Nanobody variants against a GIY-YIG domain-containing protein

The starting design was a 121-residue nanobody that sat across the strands and C-terminal loop of its target, a GIY-YIG domain-containing protein. All structures and binding effects described here came from computational prediction, not from laboratory measurement.

Target sequence: MPSKVALIWSVYILRCADGTLYTGIAKDVDGRLASHNDGAGAKYTRSRLPVRLVFREEVGDHGAALRREIKIKAMAAGEKRELIATAGMPSNRADIKNLSQ

Starting design: EVQLLESGGGLVQPGGSLRLSCAASGFPFSSYNMSWVRQAPGKGPEWVSGIDFYRDRTYYADSVKGRFTISRDNSKNTLYLQMNSLRAEDTAVYYCARARLFGGRWVVDYRGQGTLVTVSS

Predicted starting complex, target first:
């Protein structure tokens, strides 16, 4: 039986058609993105379709994800753009745990 | 089911070139960071290169900078590694790997079965 891995929450950022950014949390970012683009997402994004995923980060439990979401939403636009840009710059090494599966 | 299938490995002389491909399926390829990881005989895994999903920014281990080029084609769900100026120390099994951002770091969560690259005269 899968452990609590299926309950790992992520924070994500979408760029909307009007250029604005939307921050949310989900256990299944891929499914949530599809819901947004099908018009079944948040009220904010429904009037600004299509949306494109520009950032995703696994966080942990629901409370951790909520705290991370709050921090991101409080960022100035420049800070948020920097977060998005630096998420594509890993350390010179990726963590390579559990690769036998 | 996530599947990653590497191809393009083989035997090559020092100074030669090879291009590796990785066919991806079972997930939205264009929404994931991707990496190449290699494992030389008797050694632990070594991260080689990565490419992000948002702007296709590329990253390289110091040992391969200037010689290897990672790229992706989202329309074909395919990741590539162009390897030039190959050296004996590049001999390894090369794995295509999917990565997620966790705690500010890339973490590999799936890899393929690998393709063997042997650099020998």
């Amino acid at each position: 039986m899968p452990s609590k891995v299926a309950l790992i929450w992520s924070v994500y950022i979408l760029r909307c058609a009007d250029g604005t950014l939307y921050t949310g949390i989900a256990k299944d970012v891929d499914g949530r993105l599809a819901s947004h683009n099908d018009g079944a997402g948040a009220k904010y994004t429904r009037s600004r379709l299509p949306v494109r995923l520009v950032f995703r980060e696994e966080v942990g439990d629901h409370g951790a994800a909520l705290r991370r979401e709050i921090k991101i939403k409080a960022m100035a636009a420049g800070e948020k753009r920097e977060l998005i840009a630096t998420a594509g710059m890993p350390s010179n090494r990726a963590d390579i745990k559990n690769l036998s599966q | 089911e996530v599947q990653l299938l590497e191809s393009g490995g083989g035997l090559v002389q020092p100074g030669g070139s090879l291009r590796l491909s990785c066919a991806a399926s079972g997930f939205p390829f264009s929404s994931y960071n991707m990496s190449w990881v290699r494992q030389a005989p008797g050694k632990g895994p070594e991260w080689v290169s990565g490419i992000d999903f948002y702007r296709d920014r590329t990253y390289y281990a110091d040992s391969v900078k200037g010689r290897f080029t990672i790229s992706r084609d989202n329309s074909k769900n395919t990741l590539y590694l162009q390897m030039n100026s190959l050296r004996a120390e590049d001999t390894a099994v090369y794995y295509c790997a999917r990565a997620r951002l966790f705690g500010g770091r890339w973490v590999v969560d799936y890899r393929g079965q690998g393709t063997l690259v042997t650099v020998s005269s």

Residues are numbered sequentially along each chain, without an antibody scheme. In CDR1, Y32 hydrogen-bonded to target D30 and R56. In CDR2, F53 lay along target L53 to R56, and Y54 touched target V54 and I84. In CDR3, L101 paired its backbone with target E58, while R100 and R105 formed salt bridges with target E58 and D95, respectively. Framework residues V37, P45, W47 and R111 met the target's C-terminal loop. Each round mutated the parent sequence, meaning the best binder design up to that point.

Round 1. Mutating L to K at position 101 left predicted affinity about level, and the parent sequence was kept. This CDR3 leucine had rested against target F55, E57 and A87. Lysine kept the A87 contact and the backbone pairing with target E58, and added a hydrogen bond to the backbone of target T86, which may have offset the lost packing.

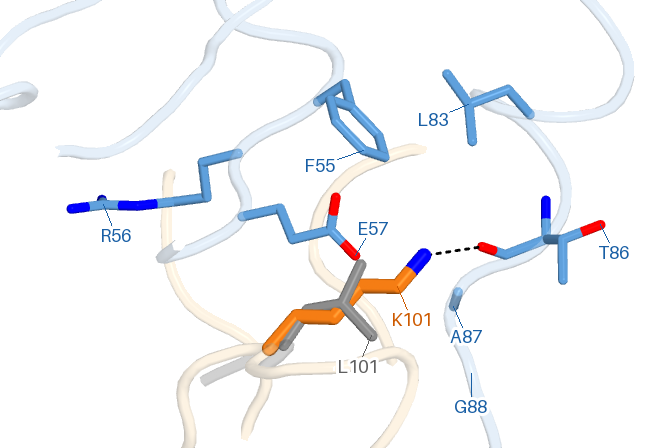
L to K at position 101, with the old side chain in gray, the new one in orange, and target residues including F55, E57, T86 and A87 in blue. Each close-up shows one of several predicted models, with close polar atoms joined by dashes; some don't hold up in repeat predictions, and the text doesn't count them.

Round 2. With S to N at position 31, predicted affinity rose sharply, and the variant became the parent sequence. This CDR1 position kept its backbone hydrogen bond to target R56, while the longer asparagine also reached target L53. Elsewhere, binder R105 gained a hydrogen bond to target S91. A closer fit against the strand may have contributed.

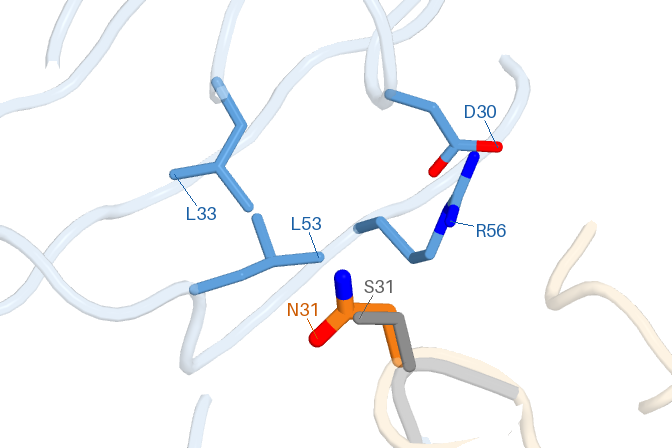
S to N at position 31, beside target D30, L33, L53 and R56.

Round 3. Y to I at position 32 was combined with D to G at position 109, and predicted affinity fell steeply. No reliable pose emerged. Isoleucine lacks the ring and hydroxyl with which Y32 had engaged target D30 and R56, whereas binder D109 had only grazed target Q101. Losing the tyrosine was the likelier cause, though it was not tested alone.

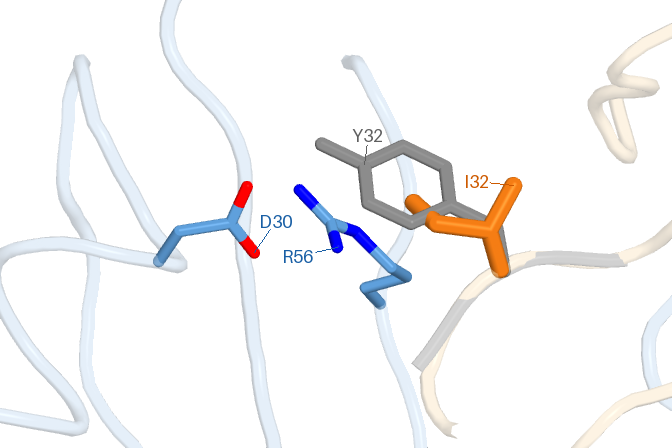
Y to I at position 32, overlaid on the parent's pose near target D30 and R56.

Round 4. Three CDR3 mutations, V to Y at position 107, D to G at position 109 and Y to F at position 110, produced a large fall in predicted affinity. The binder could not be placed with confidence. None of the original residues had held the target firmly, so their contacts did not explain the result.

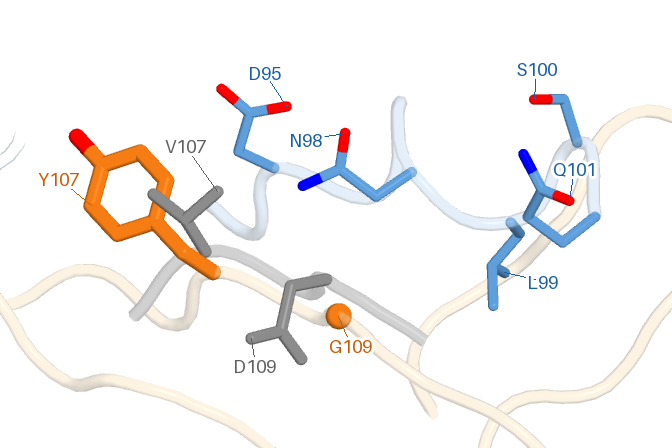
V to Y at position 107 and D to G at position 109, near target D95 and N98 to Q101.

Round 5. After F to Y at position 53 and F to M at position 102, predicted affinity fell sharply, and the binding geometry became uncertain. Binder F53 had covered target L53 to R56, and binder F102 had leaned on target E58. An added hydroxyl may have fitted poorly against the strand, or methionine may have replaced the other ring inadequately.

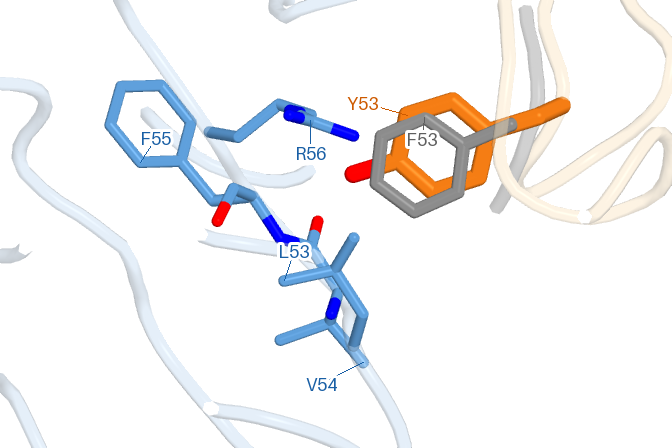
F to Y at position 53, with target L53, V54, F55 and R56.

Round 6. The mutations were N to M at position 31, D to P at position 52 and R to Y at position 105, and predicted affinity fell far below the parent's. Methionine still touched target L53, but the bond to target R56 disappeared, and binder P28 and Y32 lost hold of target D30. Tyrosine could not maintain the salt bridge to target D95, and proline may have strained CDR2. Any of these could have contributed.

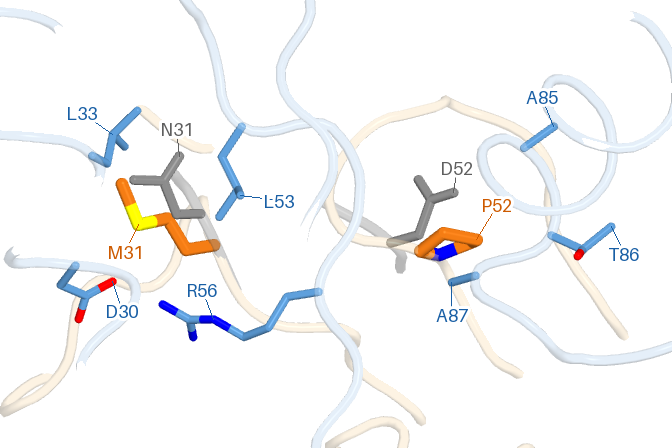
N to M at position 31 and D to P at position 52, with target D30, L53, R56 and A85 to A87.

Round 7. With A to T at position 99, G to A at position 103 and D to G at position 109, predicted affinity rose, and all three entered the parent sequence. The binder shifted on the target. Its T99 now met target M89 and P90, A103 paired its backbone with target E58, and G109 lightly brushed target K97 and L99. Added packing and a less flexible backbone at position 103 were plausible benefits, but no single mutation could be credited.

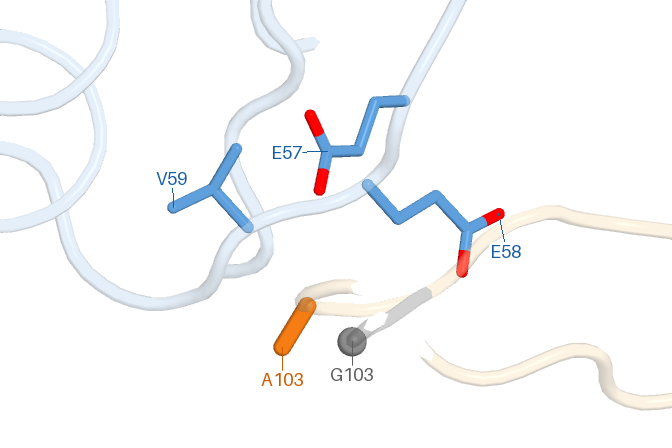
G to A at position 103, alongside target E57, E58 and V59.

Round 8. N to S at position 33 made little difference to predicted affinity and was not retained. The shorter serine barely reached target M89, against which asparagine had packed, and binder Y54 lost its contacts with target R52. These interactions appeared dispensable in this parent.

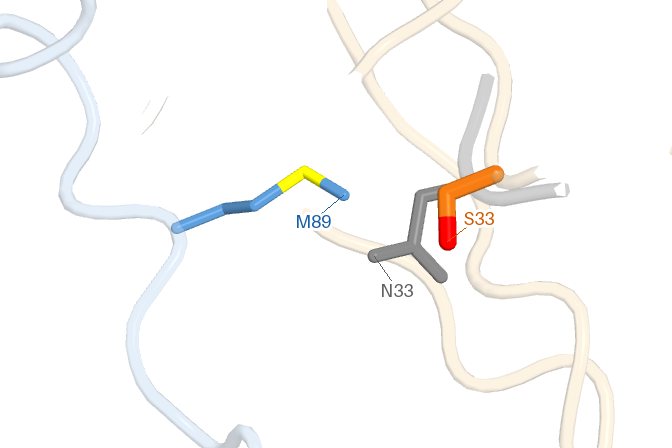
N to S at position 33, next to target M89.

Round 9. When CDR1 received N to W at position 31, N to M at position 33 and M to L at position 34, predicted affinity fell greatly. The two asparagines had contacted target L53, R56 and M89 between them. Larger, less polar replacements may have crowded this surface, but there was no dependable pose to confirm it.

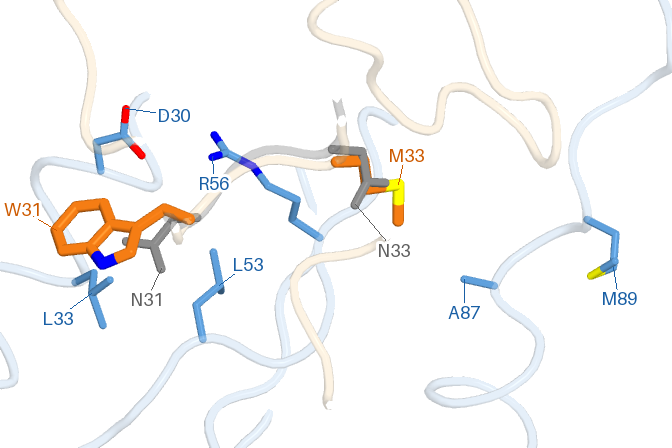
N to W at position 31 and N to M at position 33, among target D30, L53, R56 and M89.

Round 10. N to S at position 31, F to W at position 53 and L to W at position 101 together brought a steep fall in predicted affinity. The model found no convincing arrangement of the complex. Binder F53 and L101 had both lain against the target strand around F55, where two bulky tryptophans may not have fitted.

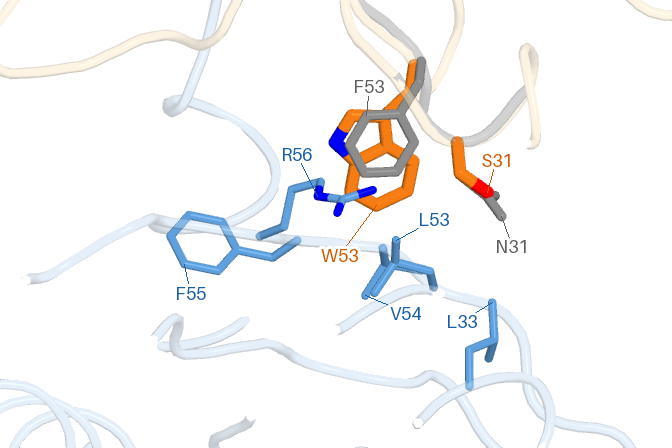
F to W at position 53 and N to S at position 31, overlaid on the parent's pose with target L33 and L53 to R56.

Round 11. Pairing Y to Q at position 59 with L to I at position 101 made predicted affinity fall. Glutamine stayed on target M89 and exchanged target G88 for P90. Isoleucine preserved the backbone pairing with target E58 but touched target A87 in place of F55. Its branching near the backbone may have suited the site less well, although the lost aromatic ring at position 59 was also a candidate.

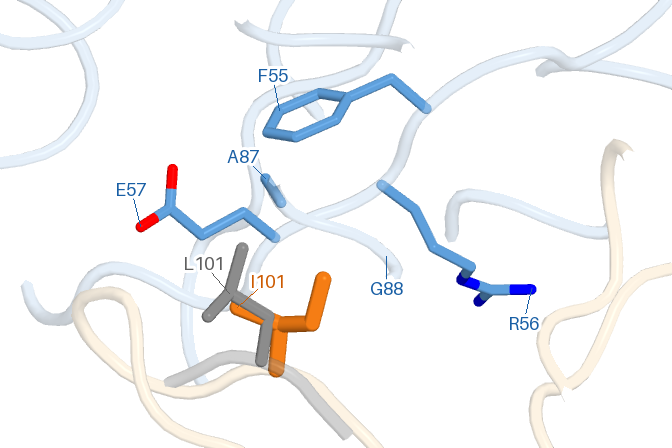
L to I at position 101, near target F55, E57 and A87.

Round 12. For R to Y at position 105 with V to Y at position 108, predicted affinity fell. The salt bridge to target D95 vanished, and Y105 found no stable partner. Binder Y108 packed against target I96 and N98, but its backbone bonds moved from target D95 and K97 to K97 and L99. Framework V37 and P45 both left target I96. The new packing apparently did not compensate.

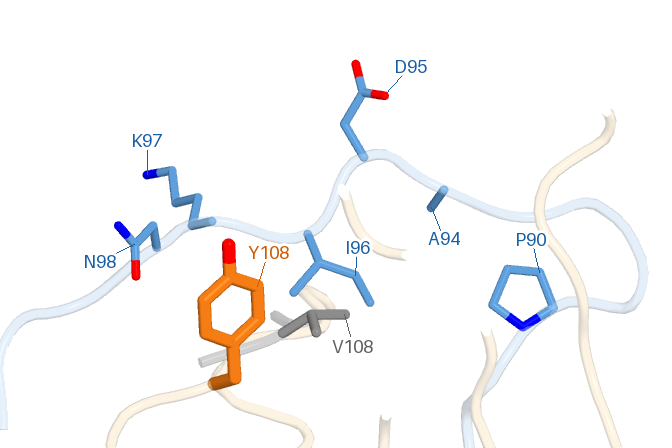
V to Y at position 108, with target P90 and A94 to N98.

Round 13. Reverting N to S at position 31 left predicted affinity essentially unchanged, so the parent sequence kept asparagine. Serine held the backbone bond to target R56 but lost target L53, and binder Y32 disengaged from target D30. The contrast with round 2 suggested that the value of asparagine depended on the rest of the binder, and that the L53 contact alone did not account for it.

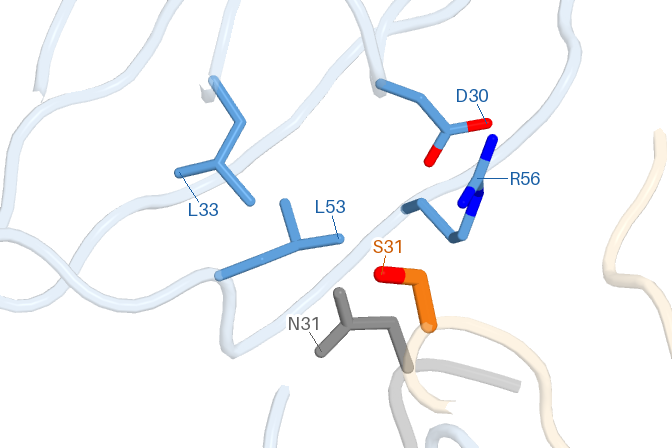
N to S at position 31, beside target D30, L33, L53 and R56.

Round 14. Y to W at position 54 came with V to N at position 107, and predicted affinity rose; both were carried forward. Tryptophan kept the backbone bond to target R52 and the packing against target V54 and I84, a hydrophobic patch that its larger ring may have covered better. Binder N107 only skimmed target D95, where valine had touched target K97. Binder N31 also gained a hydrogen bond to target D30. The two mutations' effects were not separated.

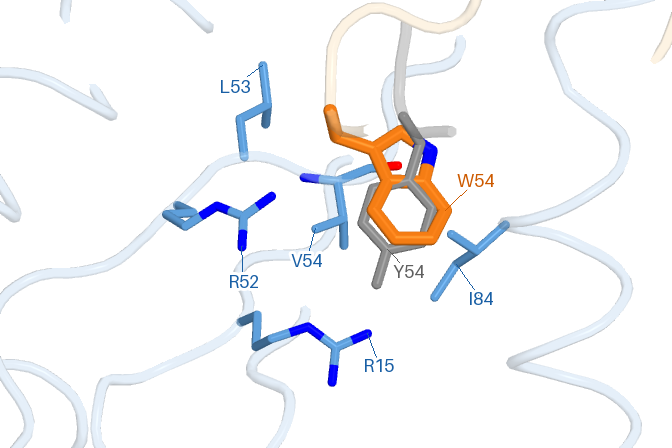
Y to W at position 54, with target R15, R52, V54 and I84.

Round 15. With P to L at position 28 and W to S at position 54, predicted affinity fell. Leucine touched target D30 as proline had. The small, polar serine, however, gave up target V54 and I84 and scarcely reached target R52. Uncovering that hydrophobic patch was the more likely cause.

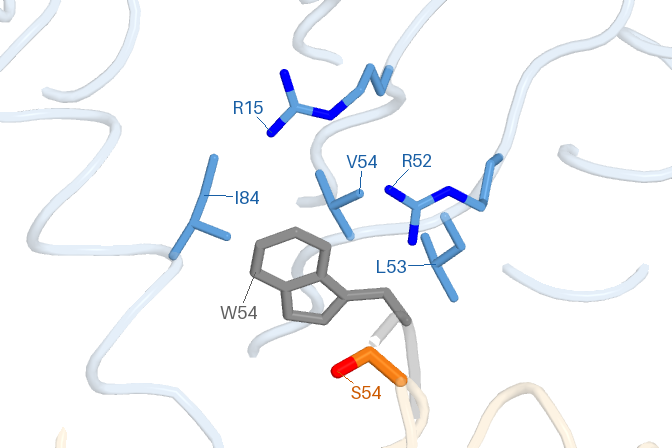
W to S at position 54, with target R15, R52, V54 and I84.

Round 16. N to T at position 33 and N to H at position 107 led to a sharp fall in predicted affinity. Position 33 moved from target G88 to M89, and histidine made no lasting contact where asparagine had grazed target D95. Binder N31 lost its bond to target D30, and binder P45 left target I96. These modest changes did not readily explain so large a fall.

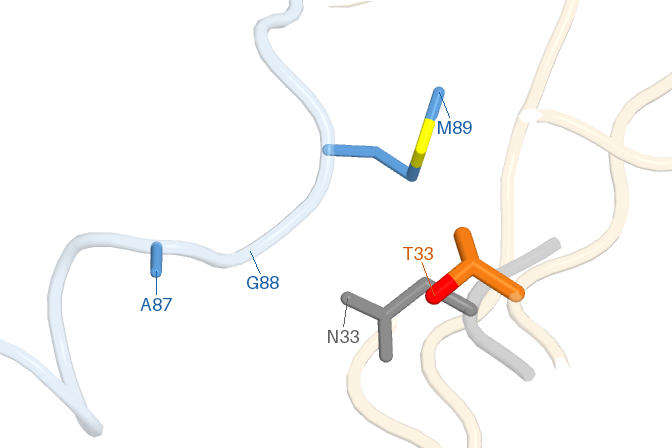
N to T at position 33, near target A87, G88 and M89.

Round 17. Two reversions were combined, W to Y at position 54 and G to D at position 109, and predicted affinity fell heavily. Tyrosine still covered target V54 and I84 and added a hydrogen bond to target R15, but bonds from binder N31 to target D30 and binder R55 to target A85 were lost. Neither residue at position 109 contacted the target consistently, so any effect there was probably indirect, perhaps through the shape of CDR3.

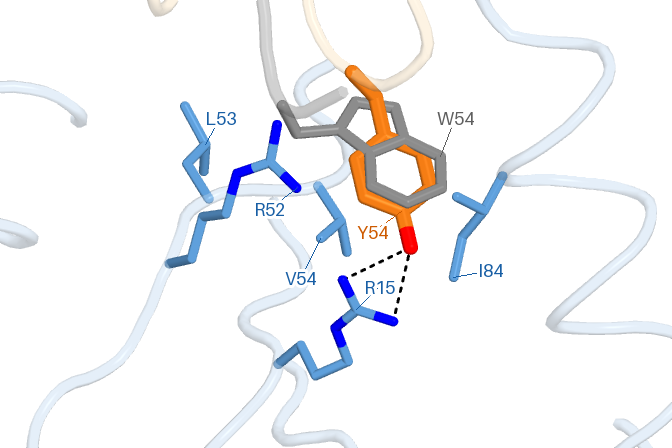
W to Y at position 54, with target R15, R52, V54 and I84.

Round 18. On mutating L to H at position 101 alone, predicted affinity fell sharply. Histidine kept the contacts with target F55, E57, E58 and A87 and added a hydrogen bond to the backbone of target R56, so lost contacts were not the explanation. Because lysine had been tolerated in an earlier parent, the rigid ring seemed a likelier problem than polarity alone.

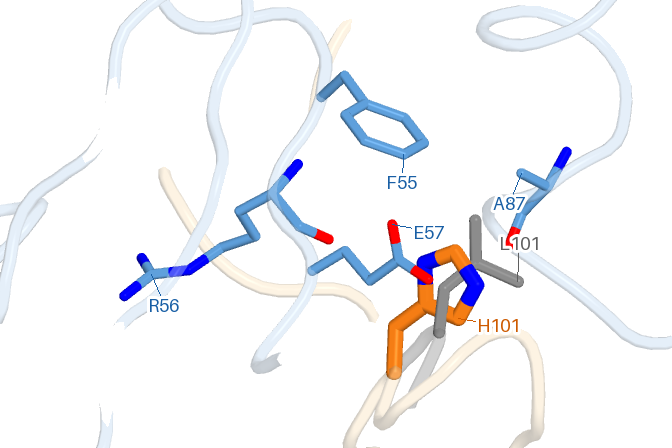
L to H at position 101, among target F55, R56, E57 and A87.

Round 19. The single mutation Y to T at position 59 caused predicted affinity to fall. Threonine still touched target M89, but hydrogen-bonded to the target backbone at P90 instead of A85. Binder R55 also lost its bond to target A85, and binder W54 left target I84. The long tyrosine side chain may have helped seat CDR2 against this helix.

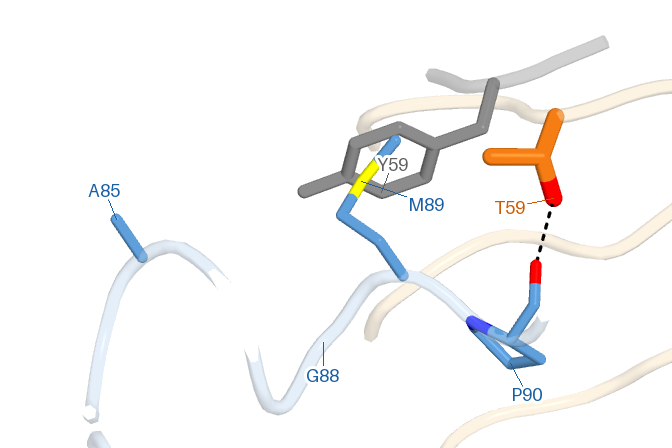
Y to T at position 59, near target A85, G88, M89 and P90.

The best design overall came from round 14, with predicted affinity far above that of the start and a confidently modelled interface. It carried S to N at position 31, Y to W at position 54, A to T at position 99, G to A at position 103, V to N at position 107 and D to G at position 109.

Final design: EVQLLESGGGLVQPGGSLRLSCAASGFPFSNYNMSWVRQAPGKGPEWVSGIDFWRDRTYYADSVKGRFTISRDNSKNTLYLQMNSLRAEDTAVYYCARTRLFAGRWNVGYRGQGTLVTVSS

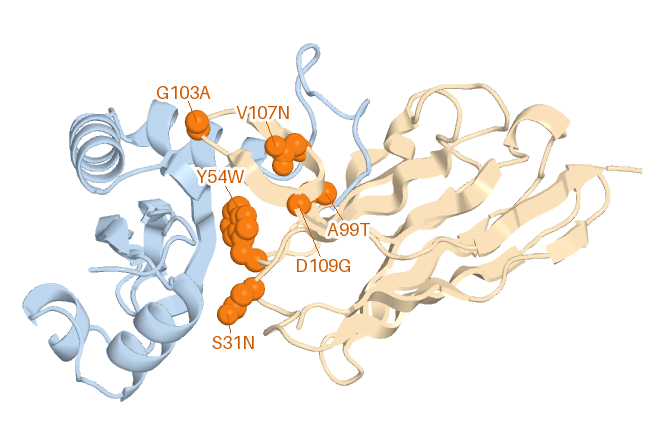
The whole final complex, with the target in pale blue, the binder in pale orange and the side chains that differ from the start as orange spheres.

The predictions favored a binder that followed the target strand from R52 to E58. Binder Y32 supplied a ring and hydrogen bonds for target D30 and R56, beside a small polar residue at position 31, where asparagine matched or beat serine. Binder F53 lay along the strand, a large aromatic at position 54 covered target V54 and I84, and Y59 reached target A85 and M89. In CDR3, L101 and A103 paired their backbones with target E58, while R100 complemented its charge. Along the target's C-terminal loop, binder W106, V108 and the framework provided nonpolar surfaces for target M89, P90, I96 and L99. The favored sequence also had T99, N107 and G109, none tested alone.

The clearest things to avoid were histidine at position 101 and threonine at position 59, each of which lowered predicted affinity by itself. With less certainty, because the mutations came in groups, the predictions also disfavored replacing Y32, enlarging residues 31, 53 or 108, shrinking residue 54, and removing the positive charge at position 105. An extra modelled hydrogen bond was not enough to make a variant better.